Interviewer: How does a nanobody grip a surface where oily side chains sit among charged ones, so that covering the former risks stripping water from the latter? That is the problem at this site on protein-L-isoaspartate O-methyltransferase from Spirochaetota.

The target sequence is: MIDEIKKKEIMESLRERMIKEHLIGRDITDRNVLKAMNEIPRELFIPEKYLIDAYGDHPLPIGHGQTISQPYIVALMTQLAELTGDEKVLEIGCGSGYQAAILSKLASKVYTIERIEALAKRARSTLDSLRISNVEVIHGDGYNGHEKEAPFDAIILTAAPETIPQKLLSQLNNNGRLIAPVGDSIQELVKITRSGNQFHRETITYVRFVPMLKGAINN

The starting nanobody, numbered sequentially rather than by an antibody scheme, is: QVQLQESGGGLVQPGGSLRLSCAASGLTTSNISTSWYRQAPGKERELVATTSSGTGLSQYADSVKGRFTISRDNAKNTVSLQMNSLKPEDTAVYYCNLVERTRESYGEYWGQGTQVTVSS

Here is the predicted structure of the unmutated complex.
């Protein structure tokens, strides 16, 4: 009771600091992205033992060798997707569900693929607790995308393939954007925009993500 | 490479006090969280207390609030756990855990553990 009220106030204070210092203090200028980052309680997507670090300028482990990404990179990738509210979005690598929750505030529908069953179930539960109803969590192989619901206006990869899978590019709508880390030992965040049958690639910055692995695993 | 050196465990009577220390070397960033965990026989390992250099905040398990204090000694790069009003149920192996973070990655390290026994 008293601890819960103090906890909520502390988390709100840390979130405000994240917005001011880690997002606005850099190159995050999209007001809708900043609003989404302020509305979604990041602390619900991490193990409780990391609670007091939830809003730090870094990733955090979430189990199964996976991480919740640095808040800045979540905001940057979301901003690069140029969402206006009507988009159908595909995410590869649901993880904790945090990126999907942010996208849910900015798009009409989000499909997110997670290869690790335990993470997919946990992300679904967290999203339900927040009453987020426009996200579908899919346990599956991210390299296949989600052809049933293709094409997508934006595709976000939160794990790094060595090269961008052609199956994912083929699932972009015209003028669709794919935002992804790509590479192995040295990774670049890239934005690929589809124009008809042509793809324009822009390198944004260097990054470090977990590798994008094939297949799905039950656990 | 990060190395953790724990000290301060031992045998104490109920109501007594002990101070555990965890000294870290080989750190590459100043953004760290240091935690104490404990594991009693037949029980799972549980979080006791955490302190974060990044946020300056500390967190305690409900079972130890008001009795245990986690603190950082900046001059010695150590984290201590002051354990007061000890009870038999505090008997456990206590482990130091350190998470070191950069903007891009993290490392997690564990100490070997130190025995704390509270017995009359």
């Amino acid at each position: 009771m008293i601890d819960e009220i103090k906890k909520k106030e502390i988390m709100e204070s840390l979130r405000e600091r994240m917005i001011k210092e880690h997002l606005i203090g850099r190159d995050i200028t999209d007001r809708n992205v900043l609003k989404a980052m302020n509305e979604i309680p990041r602390e619900l997507f991490i193990p409780e033992k990391y609670l007091i670090d939830a809003y730090g300028d870094h990733p955090l482990p979430i189990g199964h060798g996976q991480t919740i990404s640095q808040p800045y990179i979540v905001a940057l990738m979301t901003q690069l997707a140029e969402l206006t509210g009507d988009e159908k979005v595909l995410e590869i690598g649901c993880g904790s569900g945090y990126q999907a929750a942010i996208l849910s505030k900015l798009a009409s529908k989000v499909y997110t693929i997670e290869r690790i069953e335990a993470l997919a179930k946990r992300a679904r539960s967290t999203l339900d607790s927040l009453r987020i109803s426009n996200v579908e969590v899919i346990h599956g192989d991210g390299y296949n995308g989600h052809e049933k619901e293709a094409p997508f206006d934006a595709i976000i990869l939160t794990a790094a393939p060595e090269t961008i899978p052609q199956k994912l590019l083929s699932q972009l709508n015209n003028n669709g954007r794919l935002i992804a880390p790509v590479g192995d030992s040295i990774q670049e965040l890239v934005k690929i925009t589809r124009s008809g049958n042509q793809f324009h690639r822009e390198t944004i910055t260097y990054v470090r993500f977990v590798p994008m692995l094939k297949g799905a695993i039950n656990n | 490479q990060v190395q953790l050196q724990e000290s301060g465990g031992g045998l104490v009577q109920p109501g007594g006090s002990l101070r555990l220390s965890c000294a870290a070397s080989g750190l590459t960033t100043s953004n760290i969280s240091t935690s104490w965990y404990r594991q009693a026989p037949g029980k799972e390992r549980e979080l006791v207390a955490t302190t974060s250099s990044g946020t300056g905040l500390s967190q305690y398990a409900d079972s130890v609030k008001g009795r245990f204090t986690i603190s950082r000694d900046n001059a010695k790069n150590t984290v201590s756990l002051q354990m007061n009003s000890l009870k038999p149920e505090d008997t456990a192996v206590y482990y130091c855990n350190l998470v070191e973070r950069t903007r891009e990655s993290y490392g997690e390290y564990w100490g070997q553990g130190t025995q704390v026994t509270v017995s009359s």

Designer: Every structure and effect on binding here is a computed prediction, not a measurement. Each candidate makes a swap in the binder and is compared with the parent sequence, meaning the best design so far.

Interviewer: What does Ser33Pro do in CDR1, the first binding loop?

Designer: The starting nanobody has no reliable placement on the target, so Ser33 has no contacts to describe. The candidate comes out behind in the prediction. It cannot be placed either, which leaves the cause unclear, and serine stays.

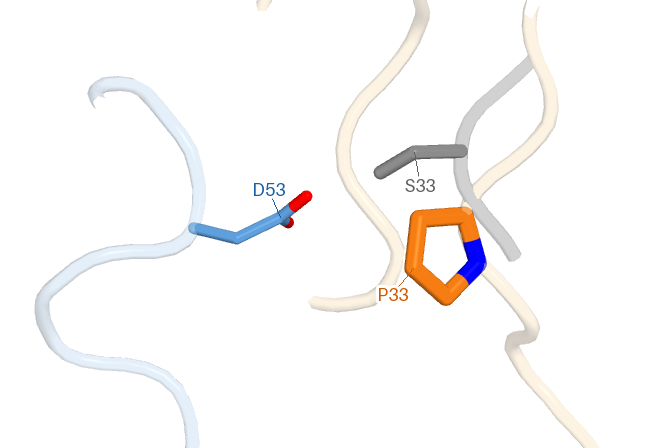
Ser33Pro is shown near target Asp53, with the old side chain gray, the new one orange and target residues blue. The close-ups each come from a single predicted structure, whose polar contacts are dashed; the text follows the consensus of the predictions, so the two can differ.

Interviewer: And Thr55Ser, in CDR2?

Designer: Thr55 likewise has no dependable contacts. This swap is predicted to stabilize the complex and enters the parent sequence. The binder now takes a defined position, with Ser55 hydrogen bonding to the backbone of target Ile52. Serine keeps threonine's hydroxyl but lacks its methyl group, which may let it fit closer to the target helix.

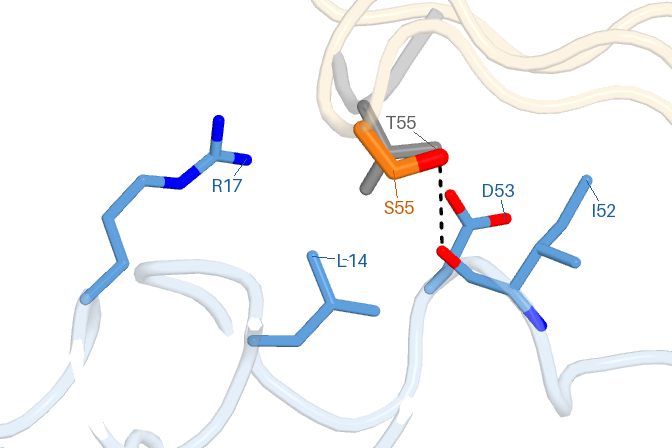
Thr55Ser is shown with target Leu14, Arg17, Ile52 and Asp53.

Interviewer: What about Ser55Leu at that same position?

Designer: It replaces the serine that bonds to the backbone of target Ile52, and it is predicted to destabilize the complex greatly. No trustworthy arrangement remains. Leucine is bulkier and has no hydroxyl, so crowding and the lost bond could both contribute.

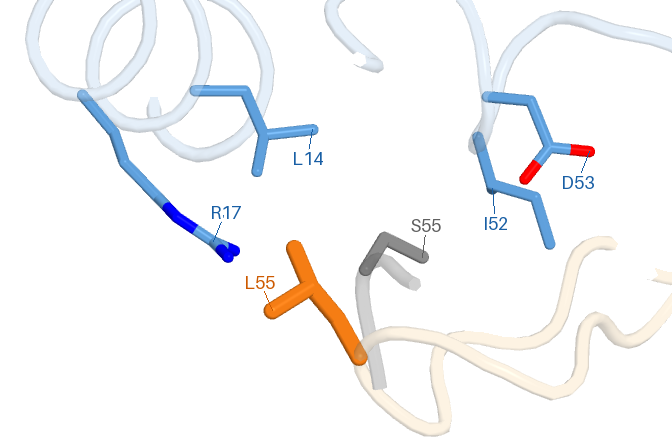
Target Leu14, Arg17, Ile52 and Asp53 are drawn around Ser55Leu.

Interviewer: How does Leu57Trp fare, further along CDR2?

Designer: Leu57 rests against target Ile52. With tryptophan, the candidate falls far behind in the prediction, and its position on the target becomes uncertain. The large, rigid ring may be too much for this spot.

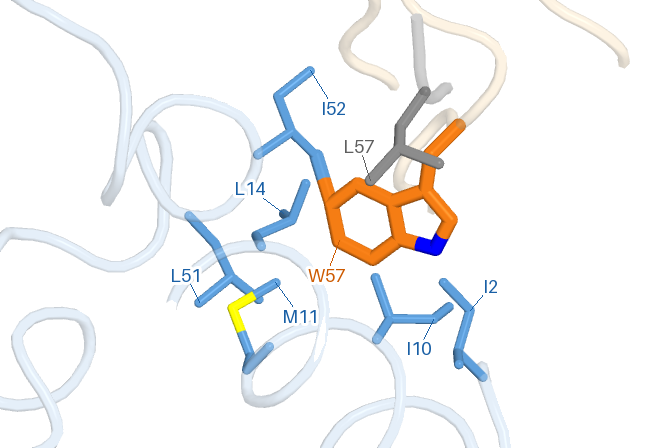
Leu57Trp appears with target residues including Ile10, Leu14 and Ile52.

Interviewer: Back in CDR1, what happens with Asn31Asp?

Designer: Asn31 only grazes target His58. The candidate comes out ahead in the prediction, so Asp31 joins Ser55 in the parent sequence. Aspartate makes the same faint contact, so the contacts don't explain the gain. It adds negative charge with little change of shape, which might suit the local electrostatics or the loop's conformation.

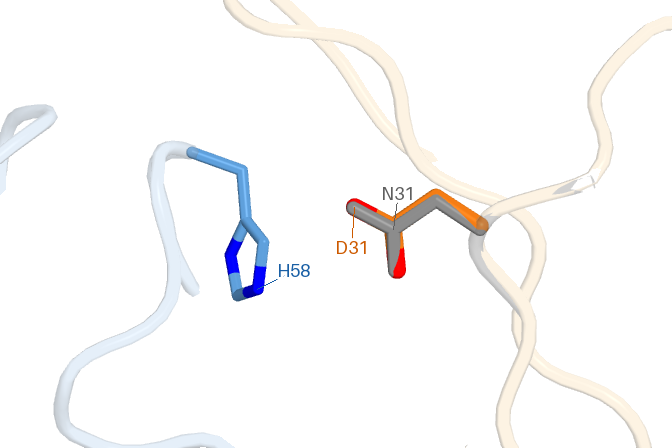
Asn31Asp is shown beside target His58.

Interviewer: What does Gly54Tyr do in CDR2?

Designer: Gly54 hydrogen bonds through its backbone to target Arg17. The swap leaves predicted stability about the same and is not kept. Tyrosine preserves that bond, lies against target Arg17, Tyr55 and Gly56, and hydrogen bonds to target His22 and the Tyr55 backbone. Binder Gln59 also gains a bond to the backbone of target Glu48. Perhaps losing glycine's backbone freedom offsets these additions.

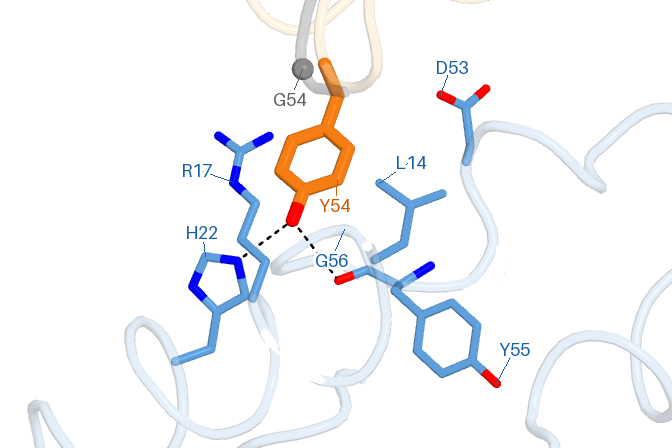
Gly54Tyr appears with target residues including Arg17, His22, Tyr55 and Gly56.

Interviewer: And Asp31Gly?

Designer: Asp31 has only its glancing contact with target His58. Removing the side chain is predicted to destabilize the complex severely, and the binder loses its defined placement. So slight a contact hardly accounts for that; glycine may make CDR1 too flexible.

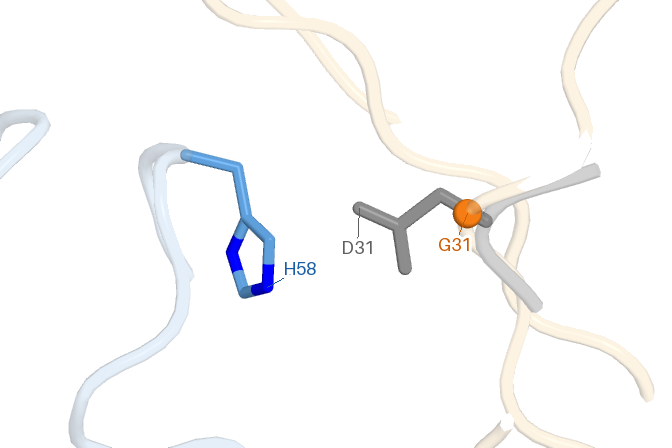
Target His58 is drawn next to Asp31Gly.

Interviewer: What comes of Ser55Met?

Designer: Ser55 offers its hydroxyl to the backbone of target Ile52. Methionine comes out far behind in the prediction, with no credible docking. Even a flexible, unbranched chain fails to substitute, which suggests that this position needs something small and polar.

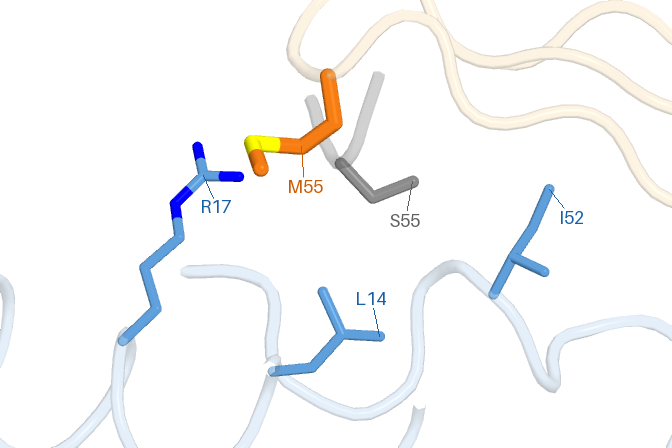
Ser55Met is laid onto the earlier design's pose, with target Leu14, Arg17 and Ile52.

Interviewer: How does Ser55Leu behave now that the binder carries Asp31?

Designer: The same serine bond to target Ile52 is at stake. Once again, the swap is predicted to destabilize the complex greatly, and the binder cannot be placed reliably. The gain in CDR1 apparently does not relax the demands on this part of CDR2.

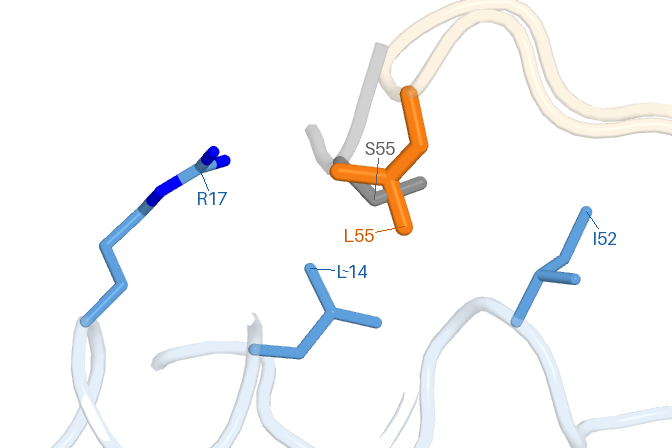
Ser55Leu is shown with target Leu14, Arg17 and Ile52.

Interviewer: What about Ser58Asp, also in CDR2?

Designer: Ser58 just brushes target Ile52. The candidate comes out about level in the prediction, so serine stays. Aspartate skims target Ile2 and Ile52, while binder Gln59 gains a hydrogen bond to the backbone of target Glu48. The position probably stays exposed enough for water to accommodate a charge.

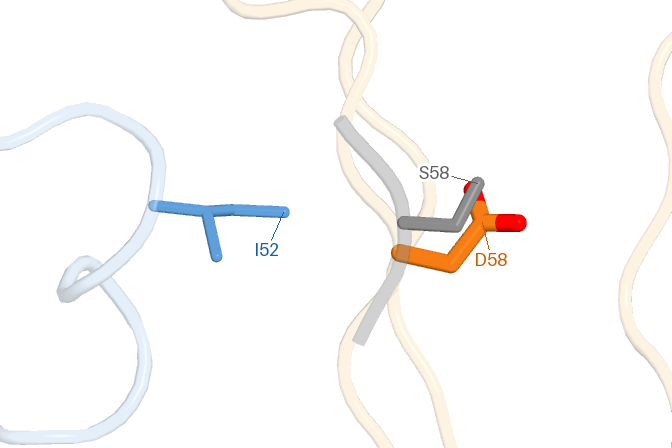
Ser58Asp appears beside target Ile52.

Interviewer: Turning to CDR3, what does Arg103Pro do?

Designer: Arg103 lies against target Asp57 and forms a salt bridge with it, but also sits near the positive charge of target Arg26. Predicted stability hardly moves, and arginine is retained. Proline makes only light contact with target Asp57, His58, Pro59 and Gln70. Losing an attraction and a repulsion together may roughly cancel.

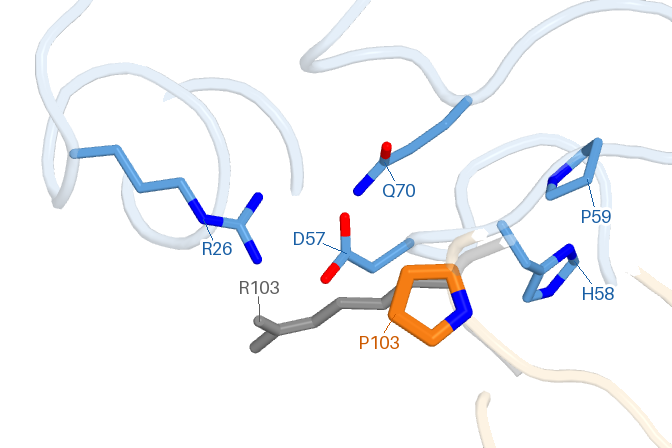
Arg103Pro is shown with target Arg26, Asp57, His58, Pro59 and Gln70.

Interviewer: And Arg101Trp in the same loop?

Designer: Arg101 presses against target Asp53 and His58, with a salt bridge to the former and a hydrogen bond to the latter. The swap is predicted to stabilize the complex greatly, and Trp101 enters the parent sequence. Tryptophan gives up those polar bonds and settles against target Tyr50, Asp53, His58, Leu60 and Pro61. Its broad ring probably shields this patch of rings and hydrocarbon from water, which can be worth more than a surface salt bridge.

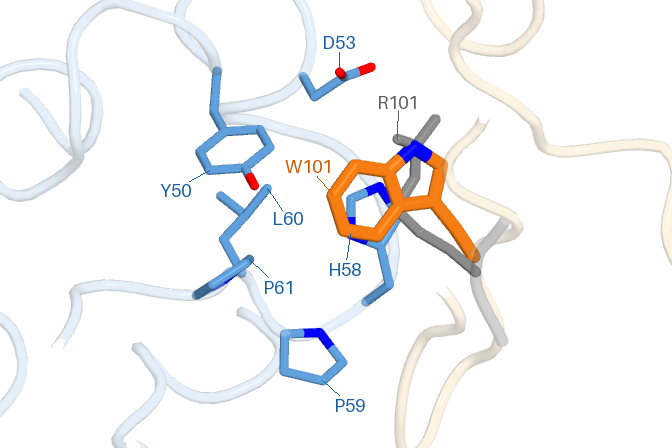
Arg101Trp appears with target residues including Tyr50, Asp53, His58, Leu60 and Pro61.

Interviewer: What happens with Leu57Glu?

Designer: In the current parent sequence, Leu57 nestles against target Ile10, Leu14 and Ile52. The prediction is roughly a tie, so leucine remains. Glutamate still meets Ile10 and Ile52, presumably through its hydrocarbon stem. Elsewhere, binder Lys65 gains a salt bridge to target Asp3, while binder Asp62 comes near that same negative charge. Taken with Leu57Trp on an earlier parent sequence, this suggests that the position tolerates charge better than bulk.

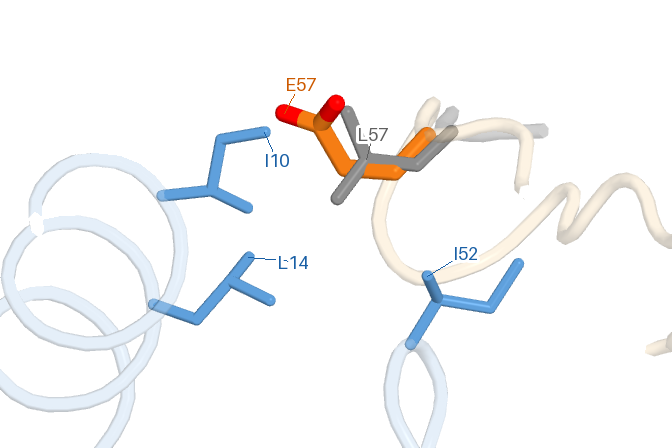
Target Ile10, Leu14 and Ile52 are drawn around Leu57Glu.

Interviewer: How does Trp101Ile fare?

Designer: Trp101 covers the target patch of Tyr50, Asp53, His58, Leu60 and Pro61. Isoleucine puts the candidate far behind in the prediction, without a dependable binding geometry. Being hydrophobic seems insufficient here, as a short, branched chain probably cannot span the same surface.

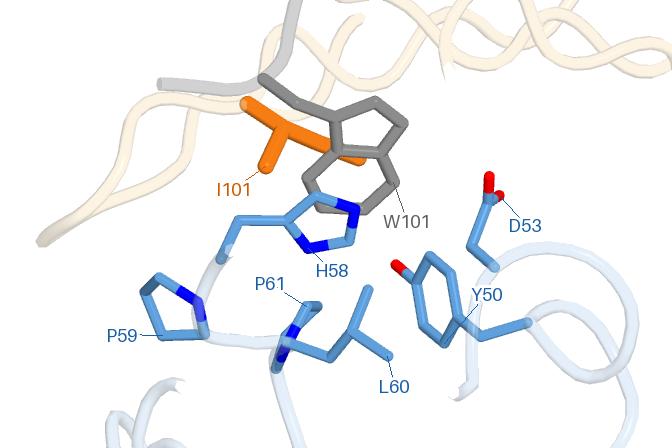
Trp101Ile is shown with target residues including Tyr50, His58, Leu60 and Pro61.

Interviewer: And Gly54His?

Designer: Gly54 has its backbone bond to target Arg17. This swap is predicted to destabilize the complex. Histidine keeps the bond and leans on target Gly56, but binder Gln59 loses its contact with target Ile52. A side chain here may disturb the loop, a cost that tyrosine's wider contacts could repay and histidine's do not.

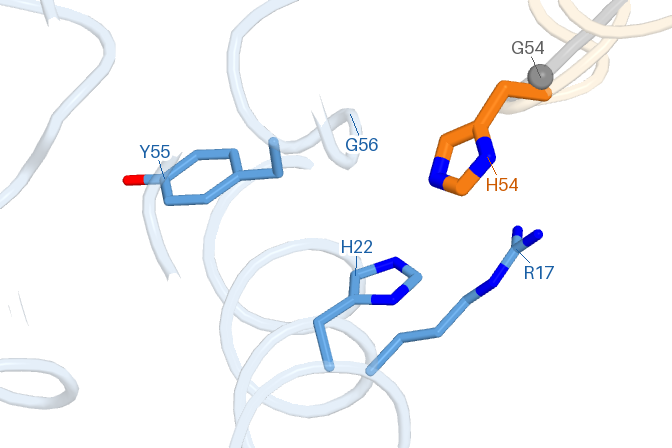
Gly54His appears with target Arg17, His22, Tyr55 and Gly56.

Interviewer: What about Trp101His?

Designer: Tryptophan reaches across target Tyr50, Asp53, His58, Leu60 and Pro61. The prediction places histidine far behind. It touches and hydrogen bonds to target His58 but leaves the rest of the patch, and binder Ser55 loses contact with target Leu14. A small aromatic ring apparently covers too little.

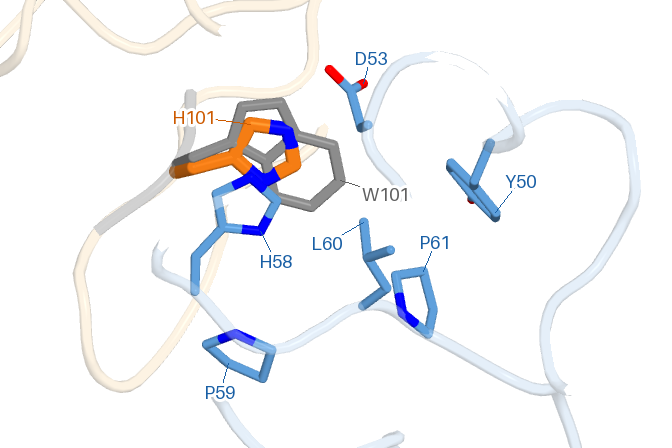
Trp101His is drawn with target residues including Tyr50, Asp53, His58 and Pro61.

Interviewer: What does Ser52Arg do in CDR2?

Designer: Binder Ser52 sits against target Ile52 and hydrogen bonds to target Asp53. The candidate comes out about even in the prediction and is not adopted. Arginine contacts target Ile52, Asp53 and His58, with a salt bridge to Asp53 and a hydrogen bond to His58, and binder Tyr106 reaches target Thr67. However, binder Gly54 loses its bond to target Arg17, and binder Ser55 lets go of target Leu14 and the Ile52 backbone. The longer side chain seems to trade existing interactions for new ones of similar worth.

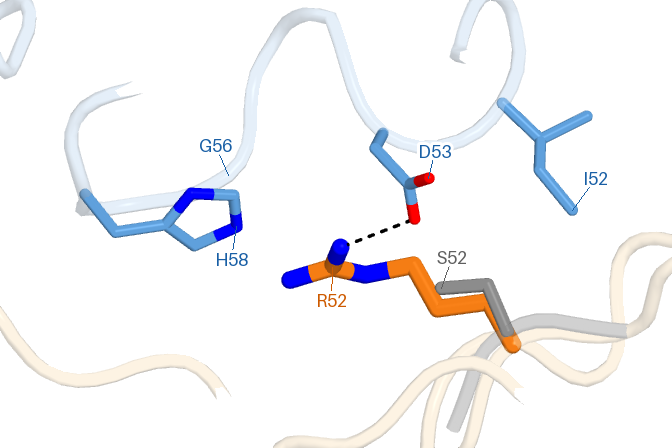
Ser52Arg is shown with target Ile52, Asp53, Gly56 and His58.

Interviewer: Which design is best overall?

Designer: It is Asn31Asp+Thr55Ser+Arg101Trp, which comes out far ahead of the start in the prediction and has a confidently modelled interface.

Its sequence is: QVQLQESGGGLVQPGGSLRLSCAASGLTTSDISTSWYRQAPGKERELVATTSSGSGLSQYADSVKGRFTISRDNAKNTVSLQMNSLKPEDTAVYYCNLVEWTRESYGEYWGQGTQVTVSS

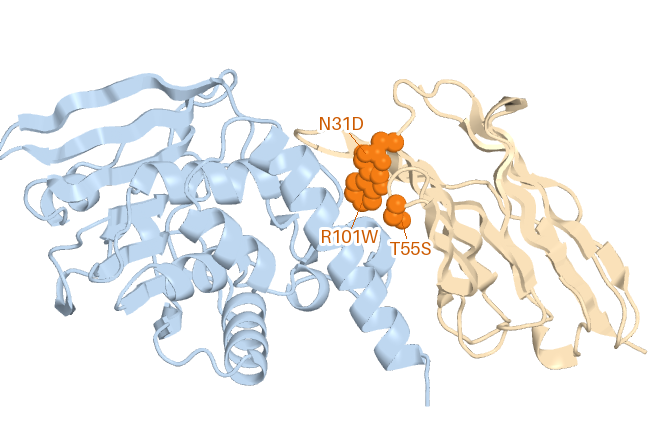
The whole final complex is shown with the target pale blue, the binder pale orange and the side chains of Asn31Asp+Thr55Ser+Arg101Trp as orange spheres.

Interviewer: So what does this target want from a binder?

Designer: The predictions favor a large aromatic side chain at binder position 101, with tryptophan covering the target patch around Tyr50, His58, Leu60 and Pro61. They also favor a compact CDR2 around target Ile52. There, binder Ser55 bonds to the target backbone, Gly54 bonds to target Arg17, and Leu57 meets target Ile10, Leu14 and Ile52. Aspartate is preferred at binder position 31, for reasons the contacts leave open.

In the model, binder Ser33 and Ser52 supply hydrogen bonds to target Asp53, and binder Thr50 and Gln59 help enclose target Ile52. Binder Leu47, Arg103 and Tyr106 meet target Lys49, Asp57 and Pro61, respectively.

In the binder, the predictions argue against larger side chains at 55, smaller ones at 101, tryptophan at 57, histidine at 54, glycine at 31 and proline at 33. They tolerate the swaps tried at 52, 58 and 103, as well as Tyr54 and Glu57, but added contacts or salt bridges alone do not ensure a gain in predicted binding.